Substitutions in a nanobody against a Lysobacter integron gene cassette protein

The target is an integron gene cassette protein from Lysobacter, or possibly one domain of it: MNLRTAALTLLFVTGAAGAEAPAKVAADSYGLSKEQAVEVCKPRGEHEYLARLVCPDSEHATFERSGNFGERTPLPDDLSDDATNRLIEDMMGYKALQPGEADYHIVDGYEVACGETKIRVYLDMYHCDAPRPTRAPAGFSIIN

The starting nanobody is: EVQLVESGGGLVQAGGSLRLSCVASGIDLGIYSMAWYRQPPGNERDWVATILISGIRYADSVKGRFTVSRDNAKNTLYLQMNSLEPEDTATYYCWDFYHQIWGQGTLVTVSS

Predicted structure:
């Protein structure tokens, strides 16, 4: 089955076809955009989450890290050298964000394969203060 | 396997210039977020510069003297160091956020 089935599951808007929607609702891109990265704890949490994803054809998804995609939120122009260095050191050590801390951390991307179809899933591994996520990105199911 | 190899270090007179290279082998995407650090003899590693997708940031001690650039086709990050001072003496390292690895370092010695 083609990848467009995954795109259909991105639609959380229930507006009627052919009629003007009464209010615009932004497309939900959970796990499919940097801004809506799946929030997990440390590299183990990334791999744990990805291993729970199931492809539309009920086959196991495979995954491979594809890179980093920059900071979750742009760094302020006036961030001090000390604060910048601490941020980098924290990311190097996998230190999680504290509650209320602004999230300037690097977002990871994984290529998740369903047969020959590849979908990039974005993860932010610096969130250790919440339960593990149970929601799948559009186009996947998840074993919980 | 992914590796980082720094080169271009050496002995230079104060006021001189050097260009360091950090060659990454492996995949292209790991280059976009990297950092330069340096470790002066007998001291802890100090941050020098970070290249992010949003831009490049420099430590105050090197602003205006050091410039980061890159050649994505060669997976190479450069550190151009001008107006070198004895306090710039250190082993210089690059760090790859994607693979979470350091290079082996290249020694820069600035004589007065």

The target site combines a helical face carrying Asp81, Ile88 and Met92, a strand running from Arg65 to Gly70, and loop residues such as Leu75 and Tyr94. Numbering is sequential along each chain and follows no antibody scheme. All structures and binding changes here are computed, not measured. Substitutions are always in the binder, and each variant is built on and compared with the parent sequence, the best design so far.

1. Binder Arg57 touches target Leu75, Pro76 and Thr84, and binder Gln100 hydrogen-bonds to target Tyr94. How does Arg57Val/Gln100Leu change binding? It erodes predicted binding, so the parent sequence stays. The variant cannot be placed reliably on the target. Losing two hydrogen-bonding side chains may be the cause, but their effects cannot be separated.

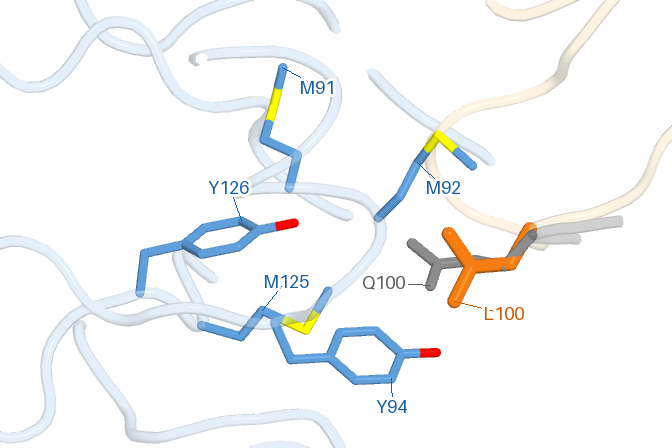
Gln100Leu is shown with the old side chain gray, the new one orange, and target residues, including Met92 and Tyr94, blue. These views use one predicted model apiece and draw its polar contacts as dashes; the text counts only contacts that most of the models share.

2. Binder Tyr32, in CDR1, has no consistent partner. Would we regret ordering Tyr32Asp? No, predicted binding improves greatly, and this becomes the parent sequence. Asp32 forms a salt bridge with target Arg65. The binder shifts, losing some CDR2 contacts while its Ile31 pairs backbone to backbone with target Asn68. Giving Arg65 a polar partner probably helps seat CDR1 against the strand.

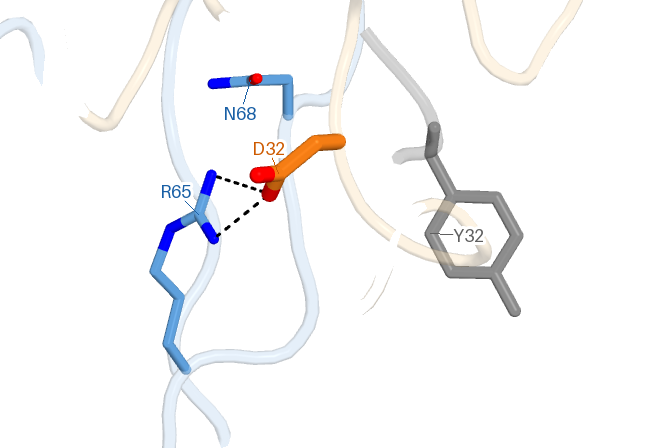
Tyr32Asp appears with target Arg65 and Asn68, the old binder laid onto the new pose.

3. Binder Asp32 pairs with target Arg65, while binder Ala59 only grazes target Asp81. Does Asp32Glu/Ala59Arg damage the interface? No, binding is predicted to benefit, and both substitutions carry forward. Glu32 keeps its salt bridge, and Arg59 adds one to Asp81. The new charge pair is a plausible reason, though neither substitution is tested alone.

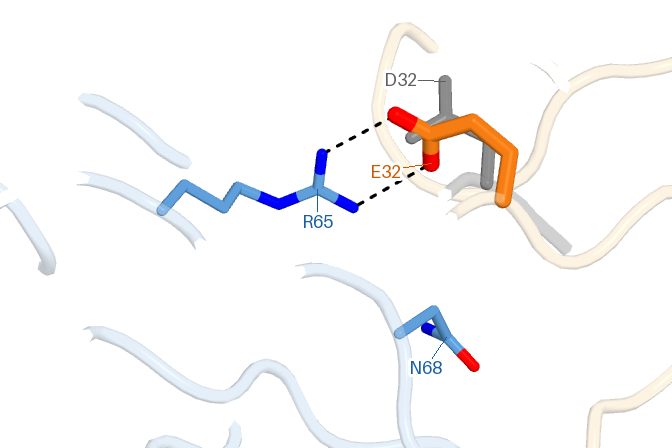
Asp32Glu is drawn beside target Arg65 and Asn68.

4. Binder Arg57 now contacts target Leu75 and Thr84, and binder Gln100 meets target Met91, Met92 and Tyr94. Which binds more tightly, Arg57Tyr/Gln100Phe or the parent sequence? The parent sequence does, by a wide predicted margin, and it stays. No dependable arrangement emerges for the variant. Rigid rings may fit poorly where flexible polar side chains made hydrogen bonds.

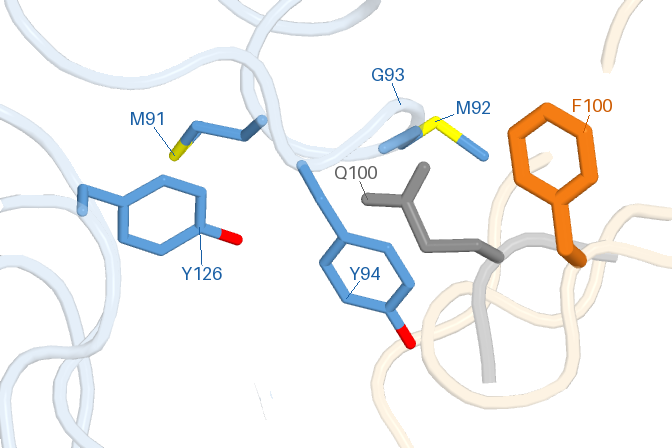
Gln100Phe is shown with target Met91, Met92 and Tyr94.

5. Binder Ser33, Leu52 and Ile53 touch target Asn68, Glu71 and Phe69, respectively. With Ser33Gly/Leu52Asn/Ile53Phe, would the binder hold on more firmly? Yes, according to the prediction, and all three join the parent sequence. Asn52 rests against target Asn68 and Gly70, while Phe53 lies along target Gly67 to Phe69 and pairs with the backbone of Asn68. Gly33 makes little contact and may leave room for this fit, but the credit belongs to the set.

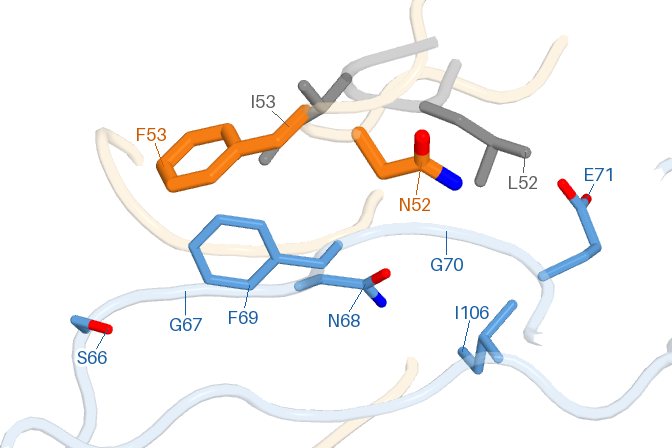
Ile53Phe and Leu52Asn appear along target Ser66 to Glu71.

6. Binder Ile31 lies against target Arg65 and Ser66 and bonds to the backbone of Asn68, which binder Gly33 just brushes. What does Ile31Glu/Gly33Leu do to binding? Predicted binding falls sharply, and the variant is dropped. Glu31 keeps a hydrogen bond to Asn68 but loses the packing, Leu33 gains only glancing contacts, and binder Tyr37 leaves target Ile88 and Met92. Bulk at position 33 may be pushing the surfaces out of register.

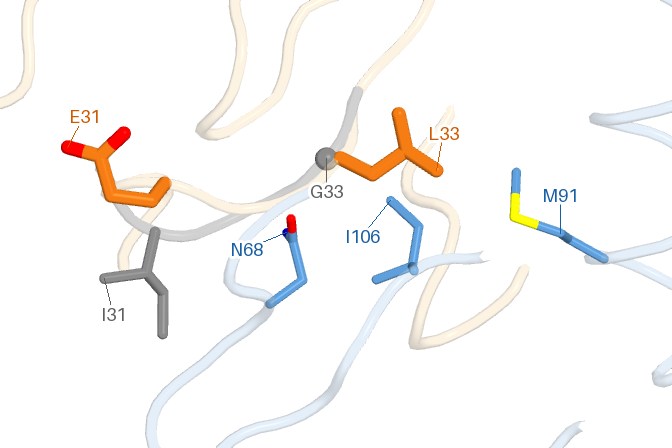
Ile31Glu/Gly33Leu appears with target Asn68, Met91 and Ile106, the old binder laid onto the new pose.

7. Binder Gly33 scarcely reaches target Asn68. Is Gly33Ile alone an order we would regret? Probably, since modelled binding gets much worse, and glycine stays. There is no trustworthy structure to inspect, but this substitution isolates position 33. Together with the leucine variant, it suggests there is little room for a large branched side chain.

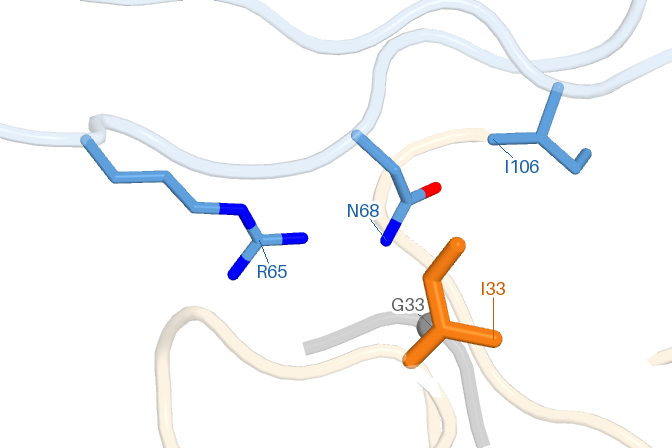
Gly33Ile is drawn with target Arg65, Asn68 and Ile106.

8. Binder Ser54 hydrogen-bonds to target Lys34 and Phe69. Binder Tyr98, in CDR3, nestles among target Pro43, Arg65, Asp108 and Met125 and hydrogen-bonds to His47 and Tyr110. Does Ser54Ala/Tyr98Val harm the interface? Yes, predicted binding suffers badly, so neither is kept. Ala54 loses its hydrogen bonds, and Val98 retains only Arg65 while adding a backbone bond to target Tyr94. Both side chains probably lack the reach and hydroxyl groups these partners favor.

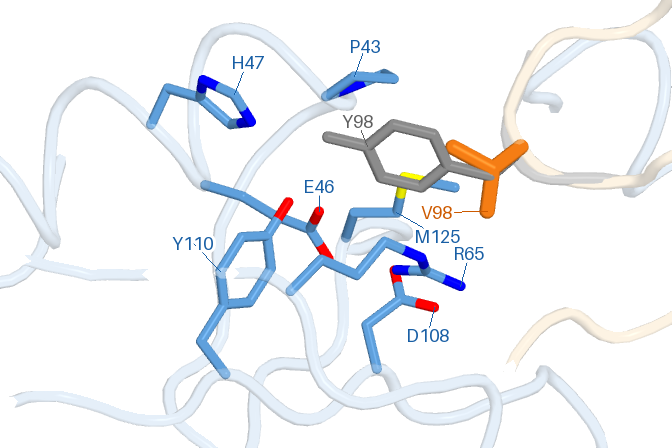
Tyr98Val is shown among target Pro43, His47, Arg65, Asp108, Tyr110 and Met125.

9. Binder Glu32 forms a salt bridge with target Arg65. Which holds more tightly, Glu32Gln or the parent sequence? Neither, as their predicted binding looks equivalent, and Glu32 stays. Gln32 hydrogen-bonds to the same arginine, suggesting that a well-placed polar partner matters more here than a full charge.

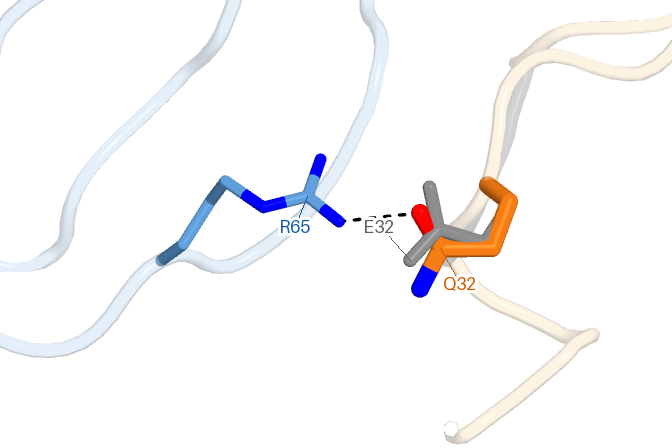
Glu32Gln is drawn beside target Arg65.

10. Binder Arg59 pairs with target Asp81, and binder Phe97 presses against target Ile88 and Ile106. Would Arg59Met/Phe97Leu give a firmer hold? No, the computed hold is far weaker, and the parent sequence stands. Met59 hardly reaches Asp81, while Leu97 keeps Ile88 and trades Ile106 for target Met92. The lost salt bridge and the lost ring may both contribute.

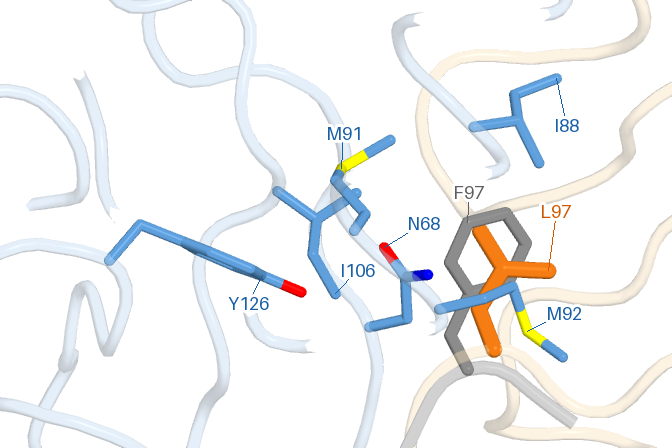
Phe97Leu appears with target Ile88, Met92 and Ile106.

11. Binder His99 only skims target Arg65. How does His99Tyr affect binding? It leaves predicted binding about as it is, so His99 remains. Tyr99 makes the same marginal contact, which suggests that this position contributes little with either ring.

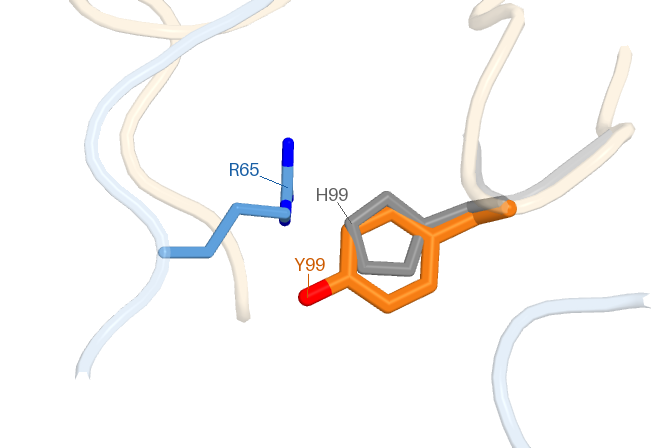
His99Tyr is shown near target Arg65.

12. Binder Phe53 covers target Gly67 to Phe69, binder Arg57 leans on target Leu75, and binder Phe97 meets target Ile88 and Ile106. Would we be sorry to order Phe53Thr/Arg57Val/Phe97Trp? Probably, because expected binding is much worse, and none carries forward. Thr53 keeps the backbone pairing with target Asn68 but loses the packing, and Val57 has no stable contact. Trp97 adds target Met91 and Met92, yet binder Gln100 loses its packing on Met92 and its hydrogen bond to target Tyr94. The losses seem to outweigh anything the larger ring offers.

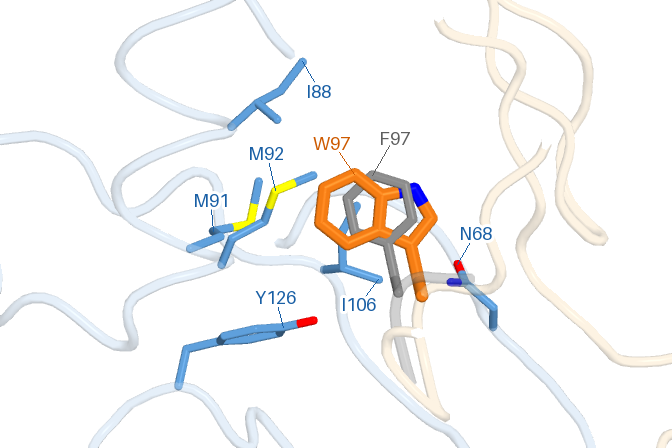
Phe97Trp is drawn with target Ile88, Met91, Met92 and Ile106.

13. Binder Ile31 contacts target Arg65, Ser66 and Asn68, and binder Ser54 bonds to target Lys34 and Phe69. Does Ile31Leu/Ser54Asn weaken the interface? No, binding is predicted to hold about level, and the parent sequence is retained. Leu31 preserves the Ser66 contact and the backbone pairing with Asn68, while Asn54 bonds to target Glu71 instead. Similar chemistry at both positions probably makes the exchange tolerable.

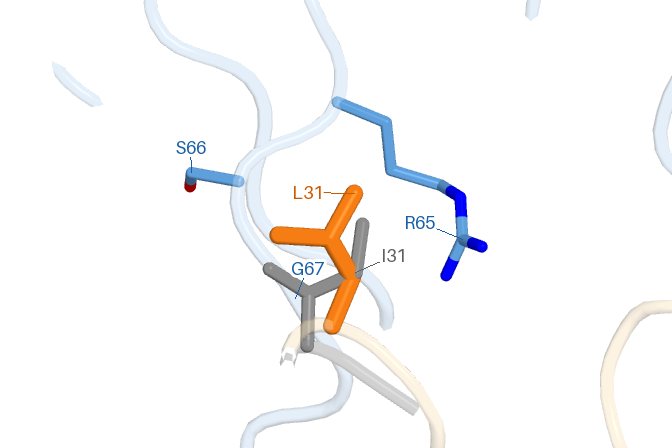
Ile31Leu appears beside target Arg65, Ser66 and Gly67.

14. Binder Asn52 touches target Asn68 and Gly70, and binder Tyr98 hydrogen-bonds to target His47 and Tyr110. Between Asn52His/Tyr98Trp and the parent sequence, which binds better? The parent sequence is predicted to bind far better, and it stays. His52 gives up Asn68 and bonds to target Glu71, while Trp98 switches its hydrogen bonds to target Glu46 and Asp108. The variant remains well connected, so the contacts do not readily explain so large a drop.

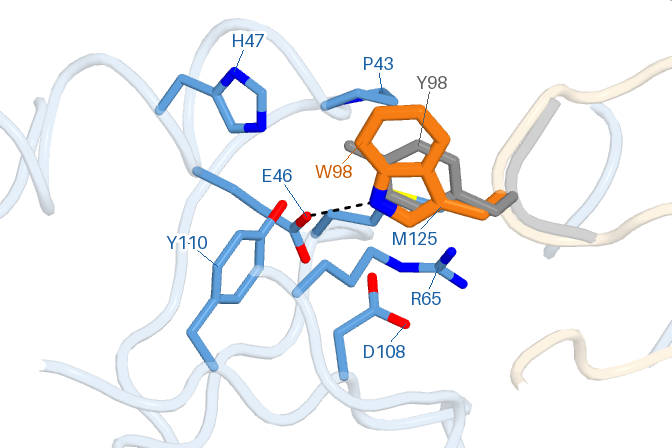
Tyr98Trp is shown with target Glu46, His47, Asp108 and Tyr110.

15. Binder Asn52 sits against target Asn68 and Gly70, and binder Arg57 against target Leu75. Would Asn52Gln/Arg57Asn grip more firmly? No, the modelled grip is weaker, and the variant is set aside. Gln52 reaches target Ile106 and bonds through its backbone to Asn68, but Asn57 nearly loses Leu75, and binder Phe53 leaves target Gly67. The altered side-chain lengths may disturb how CDR2 sits.

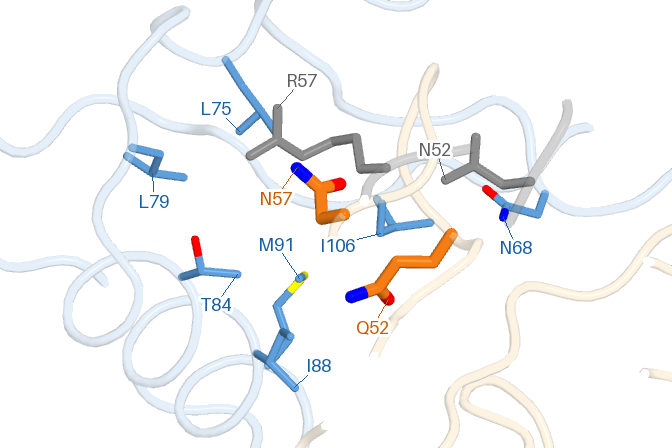
Asn52Gln/Arg57Asn is drawn with target Asn68, Leu75 and Ile106.

The best design is variant 5, which carries Tyr32Glu/Ser33Gly/Leu52Asn/Ile53Phe/Ala59Arg relative to the start. Its interface is modelled with confidence, and its predicted binding is far better than the starting nanobody's.

Its sequence is: EVQLVESGGGLVQAGGSLRLSCVASGIDLGIEGMAWYRQPPGNERDWVATINFSGIRYRDSVKGRFTVSRDNAKNTLYLQMNSLEPEDTATYYCWDFYHQIWGQGTLVTVSS

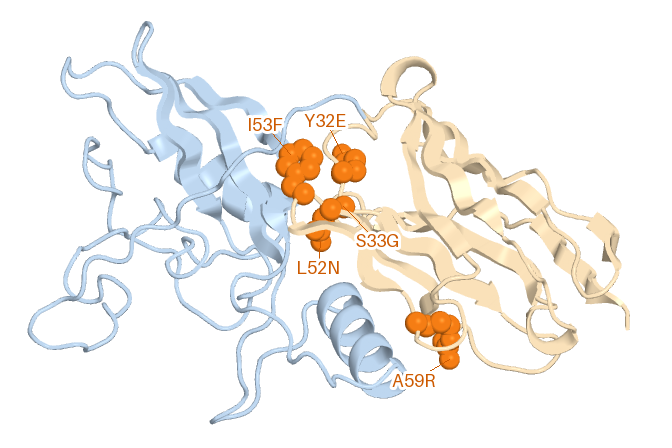
The whole final complex is shown with the target pale blue, the binder pale orange, and side chains that differ from the start as orange spheres.

What, then, does this target want? Along its strand, the predictions favor backbone pairing with Asn68 from binder positions 31 and 53, an aliphatic side chain at 31, and an acid or amide at 32 facing target Arg65. They also favor binder Gly33, Asn52 and Phe53 as a set, with a small hydrogen-bonding residue at 54.

On the helical face, the favored design covers target Ile88 and Met92 with binder aromatics Tyr37, Trp47, Trp95, Phe97 and Trp102, although only Phe97 is varied here. Binder Arg59 pairs with target Asp81, binder Arg57 reaches target Leu75, and binder Gln100 bonds to target Tyr94. Binder Tyr98 supplies both a ring and hydrogen bonds near target His47 and Tyr110.

The clearest thing to avoid is bulk at binder position 33. The predictions also disfavor every variant that replaces binder Arg57, Arg59, Phe97, Tyr98 or Gln100, but those substitutions always come with others, so their individual costs remain uncertain.